The target is acireductone dioxygenase from Dictyostelia.

Target sequence: MRSYYYDTPEKIVSVEDLKAINILYFPMNMEGYVEQLNNICETRGYKNRDEVKLNKDTPNLEDKLKIFFEEHLHDDEEIRFILDGCGFFDVRDGNDQWIRIRVEKGDLIIVPANMYHRFALDENRYVHAMRLFTDAPKWVPINRNKVAAN

Starting minibinder sequence: QLKKYSDAELRAEFARLFSIPSGGKPISEEDFEILFADFKEYHKVYRSPFRAFQALMFSPEFEEIYEALLQQ

A model of the two together, with the target as the first chain:
């Protein structure tokens, strides 16, 4: 994981600086992360998880990326564990400046509730991430008059 | 502390979010209502209009309707 100010990239942001603004980082052991992940989920109350994969074969990838790059906030934490590839989480600091957080395989990041953020990919257009939730989104298949394959 | 959304607030958020990838391309009232109904179901699960829309964009019905829109 590597973090810096978006508009002044030579200004490095440490893990300790991120913690001071309530952004948490956990380096995960990719040789066997399940116990470590379960401990984090138990301690912090994350009840459910899913996975997202974005790559060059993703239908309408660039249009999806426009939505991911939209600056937003929500009233729960944003928890992402990078299983493969890489991405950028941009967050606003106390002076409304963008901090860019580059995450890659093995990085688990927690963005606090009600912090403005956005997500981007690099030119390789690849990330595989696990998302964790305190309130439980399970995968919900669409059961409409049209039959969806899945 | 869960934020509650009225149907009108959800509709306004859906319309705004849809306009970002679509660039404001016209969508039929029929297709809009189909996608908005799905959006509301995702919102029950994700409790965030933004996350509900993200989930909607990966659904097969969204991809079908959206691809048809792009071909116009």
């Amino acid at each position: 994981m590597r973090s810096y100010y978006y508009d002044t990239p030579e200004k490095i942001v440490s893990v300790e600086d991120l913690k001071a603004i309530n952004i948490l980082y956990f380096p995960m052991n990719m040789e066997g992360y399940v116990e470590q992940l379960n401990n984090i989920c138990e301690t912090r109350g994350y009840k459910n998880r899913d996975e997202v994969k974005l790559n060059k074969d993703t239908p309408n990838l660039e249009d999806k990326l426009k939505i991911f790059f939209e600056e937003h906030l929500h009233d729960d934490e944003e928890i992402r564990f990078i299983l493969d590839g890489c991405g950028f989480f941009d967050v606003r600091d106390g002076n409304d400046q963008w901090i860019r957080i580059r995450v890659e395989k093995g990085d688990l990041i927690i963005v606090p509730a009600n912090m403005y953020h956005r997500f981007a990919l690099d030119e390789n257009r690849y990330v595989h991430a696990m998302r964790l939730f305190t309130d439980a989104p399970k995968w919900v298949p669409i059961n409409r008059n049209k039959v969806a394959a899945n | 502390q869960l934020k509650k959304y009225s149907d009108a607030e959800l509709r306004a958020e859906f319309a705004r979010l849809f306009s970002i990838p679509s660039g404001g391309k016209p969508i039929s009232e029929e297709d809009f209502e189909i996608l908005f109904a799905d959006f509301k179901e995702y919102h029950k699960v994700y409790r965030s209009p933004f996350r509900a829309f993200q989930a909607l964009m990966f659904s097969p019905e969204f991809e079908e309707i959206y691809e048809a829109l792009l071909q116009q």

All structures and effects on binding described here are computational predictions, not measurements.

## Step 1: Y46→K

Binder Y46, in a loop, rests against the target's F133. What does Y46→K do?

Prediction: The design is expected to bind about as well as before, so the change is dropped. K46 leaves F133 and sits near the like-charged target R131. Binder K3 loses its backbone hydrogen bond to target D75, while binder R47 gains a salt bridge to target D135, perhaps offsetting the losses.

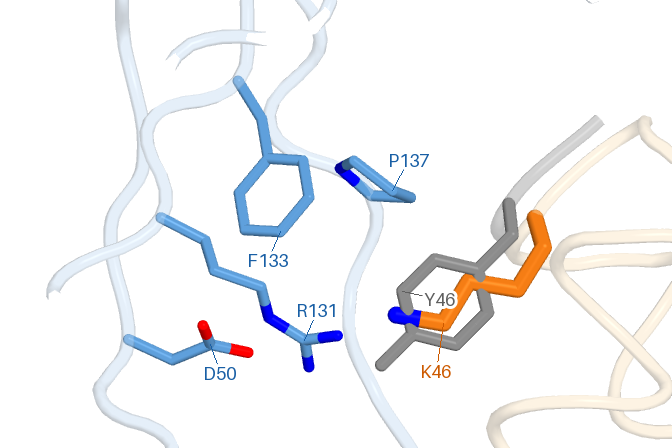
Y46→K near target D50, R131, F133 and P137, with the old side chain gray, the new one orange and target residues blue. These views use one predicted model apiece and draw its polar contacts as dashes; the text goes by what most predictions agree on, which may be fewer bonds.

## Step 2: F50→M

On binder helix 3, F50 touches target I67, E70 and H72. How does F50→M fare?

Prediction: This design is expected to be a stronger binder and becomes the current lead. M50 keeps E70 and H72 but leaves I67, and binder Y46 now meets target W139. A flexible hydrophobic chain may fit here more easily than a rigid ring.

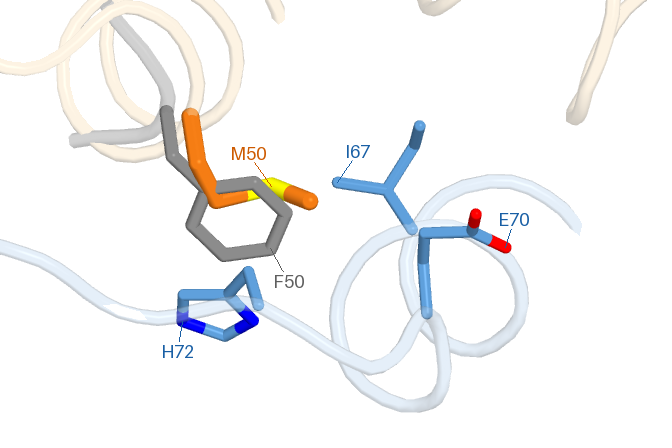
F50→M beside target I67, E70 and H72.

## Step 3: D38→E and F58→Y

Binder D38, on helix 2, has no steady target contact, while F58, on helix 3, lies against target L54, K64 and F68. What follows from D38→E with F58→Y?

Prediction: A weaker binder is expected, and neither change is kept. The binder repositions, E38 only grazes target I142, and Y58 retains just K64. Binder E63 loses its salt bridge to K64, and Y46 leaves W139. The added hydroxyl may suit this hydrophobic patch poorly, though the changes are not tested separately.

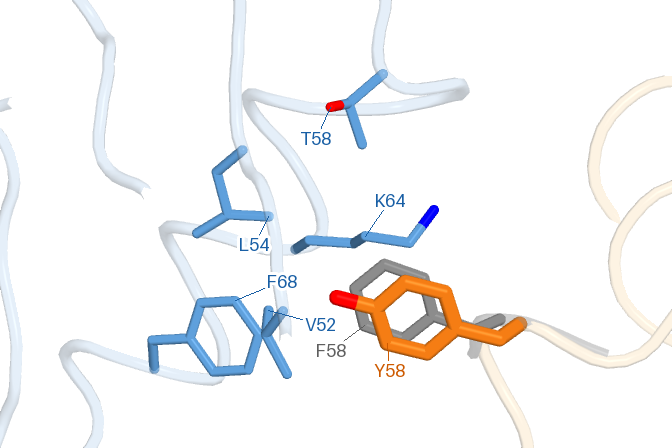
F58→Y among target V52, L54, T58, K64 and F68.

## Step 4: D38→K and Y46→K

In the current lead, binder D38 has no lasting partner and Y46 touches target W139. What happens with D38→K and Y46→K?

Prediction: Expected binding is essentially unchanged, and the current lead stays. Neither lysine holds a target contact, and the bridge from binder E63 to target K64 disappears. The W139 contact appears dispensable.

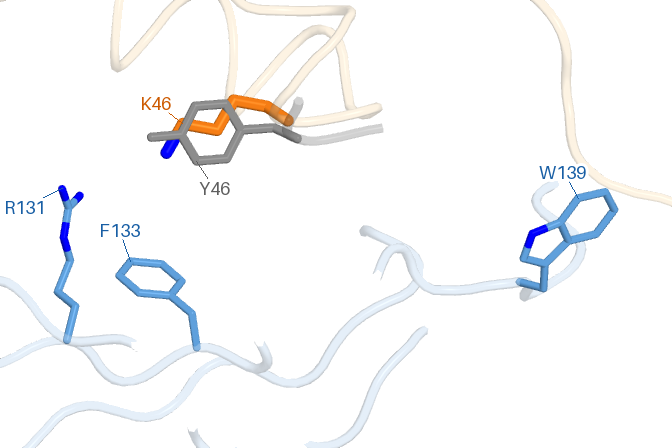
Y46→K near target R131, F133 and W139.

## Step 5: M50→S

Binder M50 lies against target E70 and H72. What is the effect of M50→S?

Prediction: The serine version is expected to be a weaker binder, so M50 stays. S50 reaches only H72, and binder Y46 loses target W139. Serine is probably too small and polar to fill the space methionine occupies.

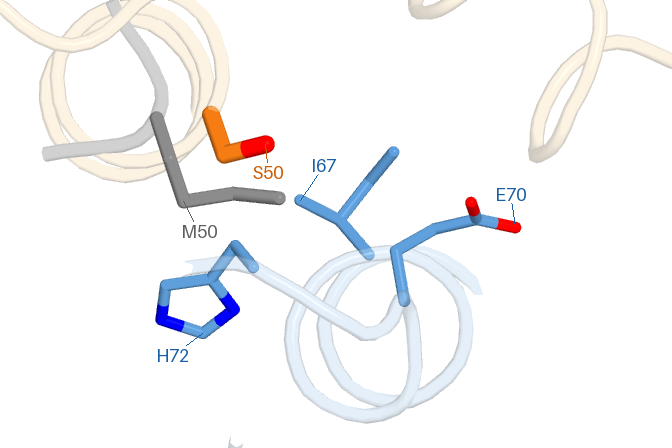
M50→S beside target I67, E70 and H72.

## Step 6: R51→K and E67→R

Binder R51, on helix 3, forms salt bridges with target D76 and E78 and hydrogen bonds with H74 and the E77 backbone, but sits near the positive R80. Binder E67, on helix 4, hydrogen bonds to target N60. How do R51→K and E67→R fare together?

Prediction: The pair is expected to give a weaker binder and is discarded. K51 keeps only contact with H74 and the D76 bridge, and R67 has no steady partner. Binder Y46 leaves target W139, although binder R47 gains a bridge to target D135. Lost polar bonds at either changed position could explain the decline.

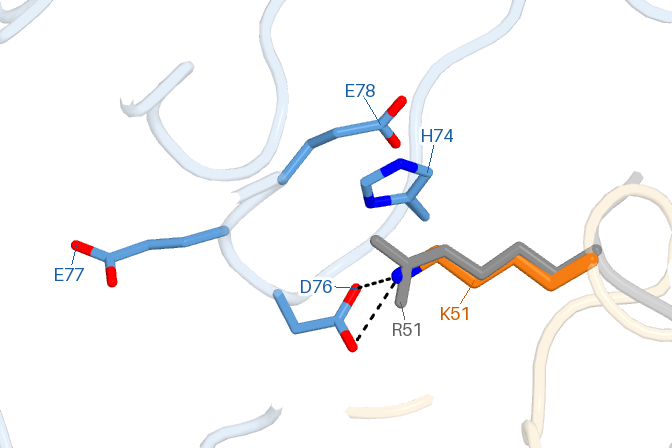
R51→K near target H74, D76, E77 and E78.

## Step 7: M50→W

Binder M50 still contacts target E70 and H72. What does M50→W bring?

Prediction: A much weaker binder is expected, and methionine is retained. W50 touches target I67 and H72 but not E70. Binder R16 loses its salt bridge to E70, and binder R51 no longer rests against target H74. The bulky ring likely disturbs its neighbors, suggesting that this site prefers a medium-sized, flexible chain.

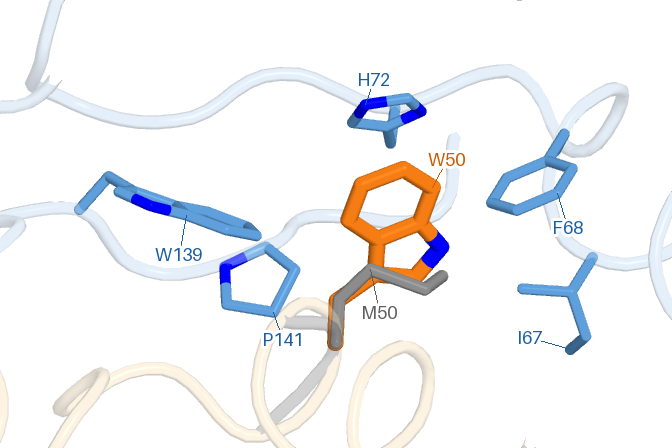
M50→W with target I67, F68, H72, W139 and P141, the old binder overlaid on the new pose.

## Step 8: L2→Y and R51→D

Binder L2, in the opening loop, touches target D75. Binder R51 bonds with target H74, D76, E77 and E78, close to R80. What comes of L2→Y with R51→D?

Prediction: The result is expected to be a stronger binder, and both changes enter the current lead. Y2 covers target D75 and D76. D51 forms salt bridges with target R80 and R131 and touches F133, despite lying near the acidic D76 and E78. Binder Y46 and Q54 gain hydrogen bonds to target D50 and R131 respectively, and binder S48 meets target H74.

This patch carries both charges, and engaging its arginines may be the better arrangement. Neither change can be credited alone, however.

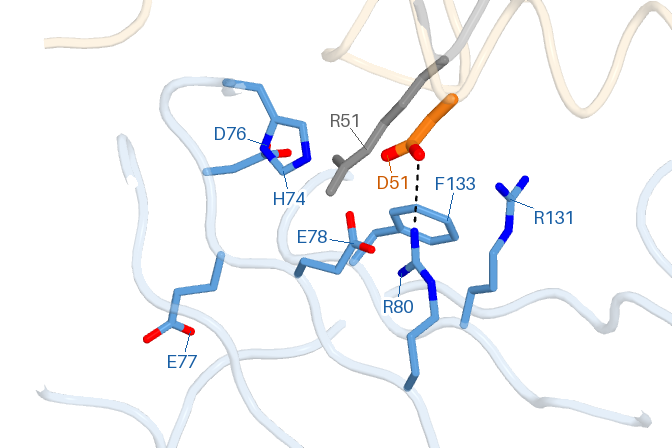
R51→D among target H74, D76, E77, E78, R80, R131 and F133.

## Step 9: Y46→R and S48→Y

Binder Y46 now hydrogen bonds to target D50 and touches F133, while S48, in the same loop, lies against target H74. How does the design respond to Y46→R and S48→Y?

Prediction: It is expected to be a far weaker binder, so both changes are dropped. The binder settles differently, and neither new residue holds a contact. Binder Y2 and K3 also lose their hold on the target's D75–D76 loop. Tyrosine may be too large for position 48, but its effect is not isolated.

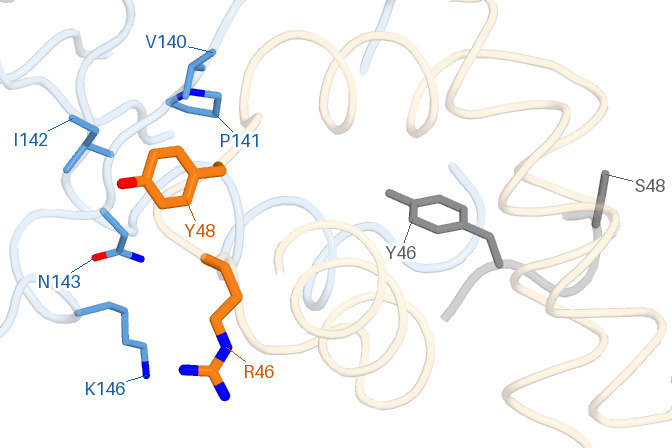
Y46→R and S48→Y with target V140, P141, I142, N143 and K146, the old binder overlaid on the new pose.

## Step 10: P21→M

On binder helix 1, P21 touches target D63 and I67. What does P21→M do?

Prediction: This design is expected to be a stronger binder and takes over as the current lead. M21 keeps both contacts and adds target K64, while binder M57 gains target F68. The longer nonpolar chain probably covers this target helix more fully.

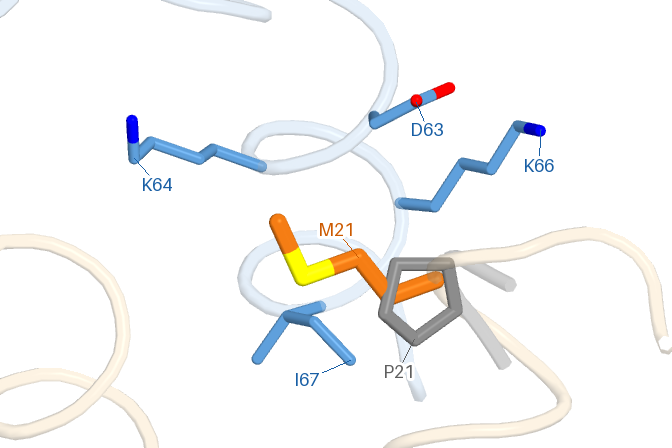
P21→M beside target D63, K64, K66 and I67.

## Step 11: M57→Q

Binder M57, on helix 3, rests against target K64, I67 and F68. What follows from M57→Q?

Prediction: No real change in binding is expected, and M57 stays. Q57 keeps K64 and I67 but loses F68. Binder D51 gains a backbone hydrogen bond with target R131, and binder F58 reaches target V52, which may compensate.

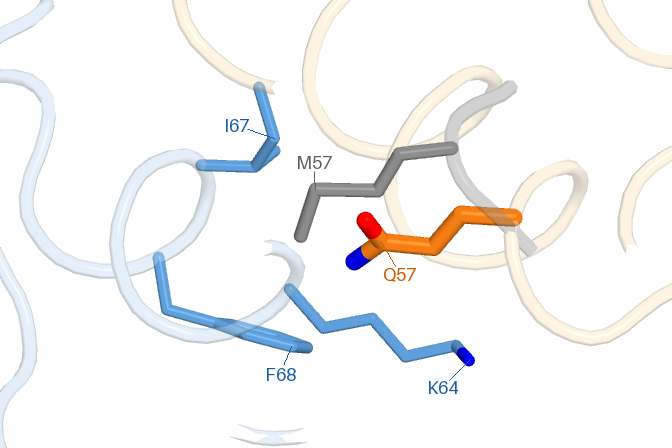
M57→Q beside target K64, I67 and F68.

## Step 12: I20→V

Binder I20, on helix 1, touches target K66, I67 and E70. How does I20→V fare?

Prediction: The design is expected to be a comparable binder, so I20 remains. Valine reaches the same residues, suggesting that isoleucine's extra carbon adds little.

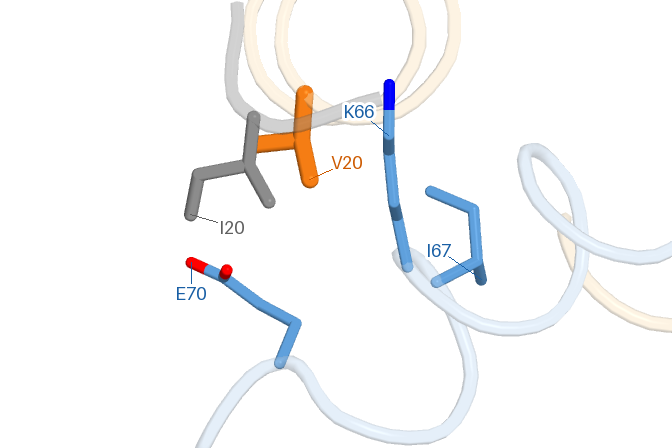
I20→V beside target K66, I67 and E70.

## Step 13: Y46→R and F58→M

Binder Y46 contacts target D50 and F133, and binder F58 contacts target L54, K64 and F68. What happens with Y46→R and F58→M?

Prediction: Binding is expected to stay about level, and neither change is adopted. R46 forms a salt bridge with target D50 and keeps F133, though it lies near the positive R131. M58 keeps L54 and K64 but loses F68. Binder M50 gains target I67, and M57 gains a backbone hydrogen bond with K64. Arginine can apparently fit at 46, which points toward S48→Y as the trouble in step 9 without proving it.

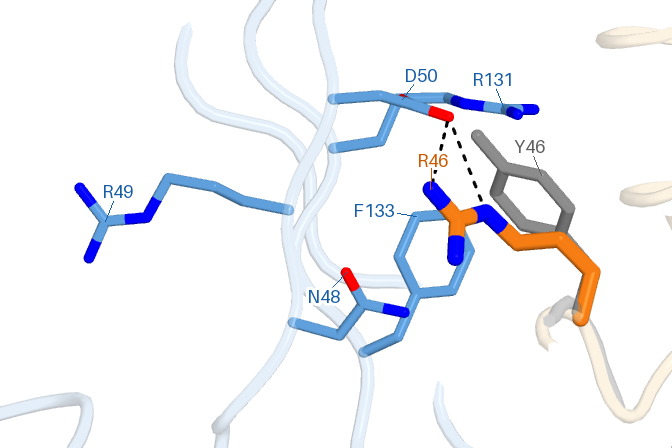
Y46→R with target N48, R49, D50, R131 and F133, the old binder overlaid on the new pose.

## Step 14: F53→L

On binder helix 3, F53 lies against target I67. What is the effect of F53→L?

Prediction: An equally good binder is expected, roughly, and F53 is kept. Leucine still touches I67, so a ring seems unnecessary. Binder L17 loses I67 and binder I20 loses K66 and I67, and the contacts do not explain why this costs so little.

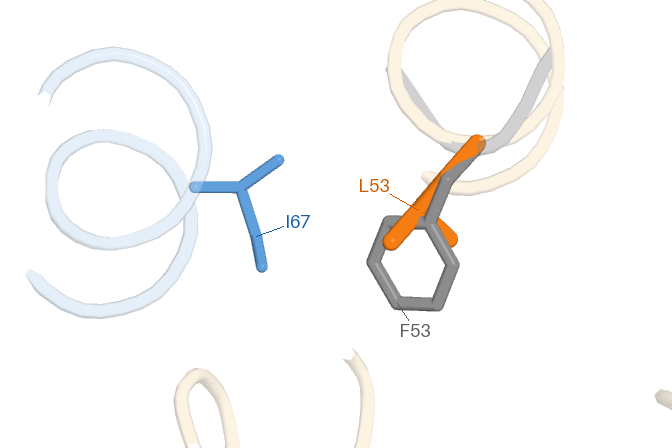
F53→L beside target I67.

## Step 15: Y2→F and V45→A

Binder Y2 covers target D75 and D76, and V45, on helix 2, touches target P137. What do Y2→F and V45→A do together?

Prediction: The pair is expected to make little difference and is left out. F2 keeps both aspartate contacts, while A45 only brushes target K138, W139 and V140. Neither the tyrosine hydroxyl nor the P137 contact looks essential.

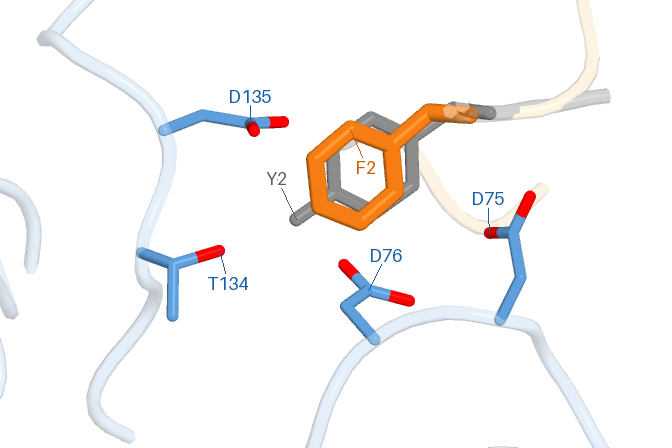
Y2→F near target D75, D76, T134 and D135.

## Step 16: E67→D

Binder E67 hydrogen bonds to target N60. What does E67→D bring?

Prediction: Similar binding is expected, and the current lead stands. The shorter aspartate makes the same hydrogen bond, so either acid appears to serve.

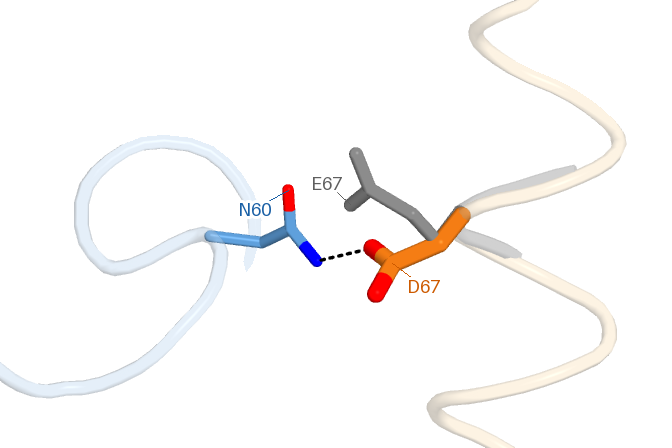
E67→D beside target N60.

## Step 17: Q54→M

Binder Q54, on helix 3, touches target F68 and hydrogen bonds to R131. How does Q54→M fare?

Prediction: This version is expected to be a weaker binder, so Q54 stays. M54 touches target I67 and F68 but loses the bond to R131, and binder Y46 no longer lies snugly against target D50. The polar amide seems worth more here than added hydrophobic contact.

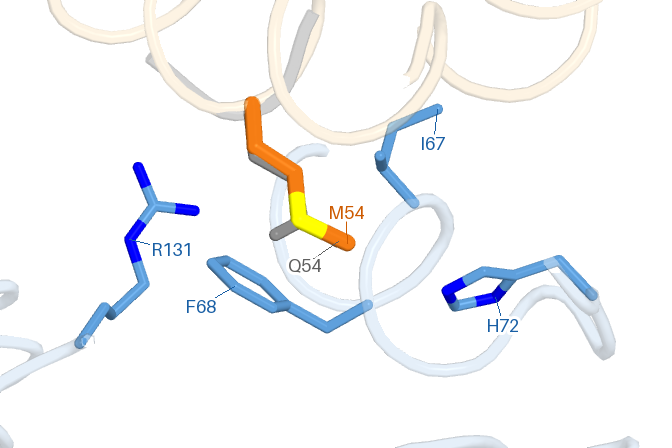
Q54→M among target I67, F68, H72 and R131.

## Step 18: Y2→K and L70→M

Binder Y2 rests on target D75 and D76, while L70, on helix 4, only skims target N60 and D63. What comes of Y2→K with L70→M?

Prediction: The design is expected to bind about as well as the current lead, and neither change is kept. K2 hydrogen bonds to the D75 backbone and forms a salt bridge with D76, while M70 just grazes D63. Binder R47 gains a bridge to D75, and binder F58 meets target V52. Charge pairing may simply substitute for ring contact on this acidic loop.

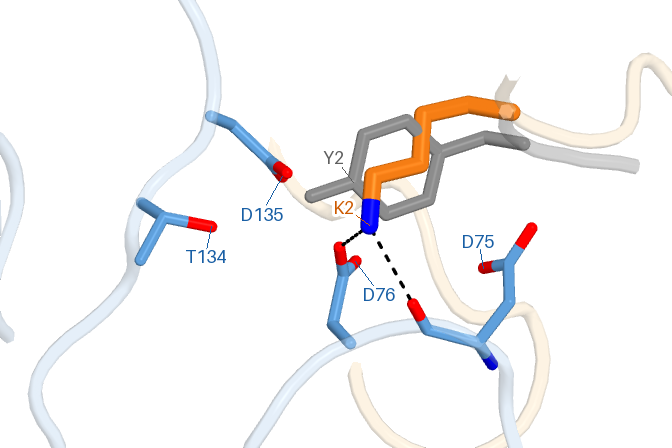
Y2→K near target D75, D76, T134 and D135.

## The final design

The best design overall comes from step 10 and carries L2→Y, P21→M, F50→M and R51→D. It is expected to be a much stronger binder than the starting design, with a confidently predicted interface.

Final sequence: QYKKYSDAELRAEFARLFSIMSGGKPISEEDFEILFADFKEYHKVYRSPMDAFQALMFSPEFEEIYEALLQQ

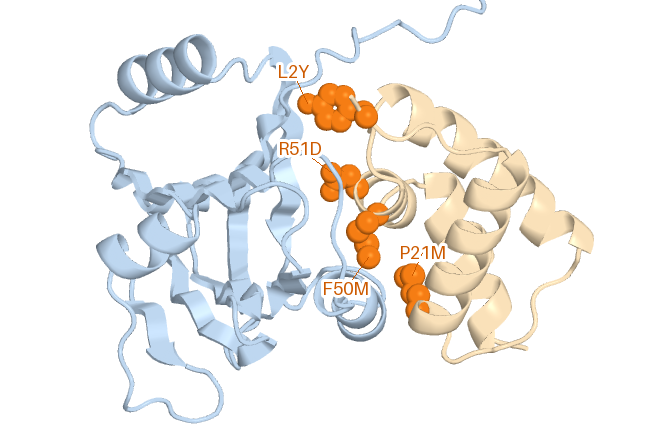
The final complex, with the target pale blue, the binder pale orange and side chains that differ from the start as orange spheres.

## What this target wants

The predictions favor nonpolar cover of the target helix around K64, I67 and F68, supplied by binder positions 20, 21, 53, 57 and 58. Methionine is preferred over proline at 21, while valine at 20, leucine at 53 and glutamine at 57 are tolerated. Beside target E70 and H72, binder position 50 does best with methionine, ahead of phenylalanine, serine and especially tryptophan.

Around target R80 and R131, the favored arrangement is polar: aspartate at binder 51, introduced alongside Y2, and glutamine rather than methionine at 54. At the edges, either acid at binder 67 can bond to target N60, and a ring or lysine at binder 2 can meet the acidic D75–D76 loop.

Besides the poor fits at 50 and 54, the predictions argue against Y46→R with S48→Y, D38→E with F58→Y, and R51→K with E67→R, although the blame within each pair remains uncertain.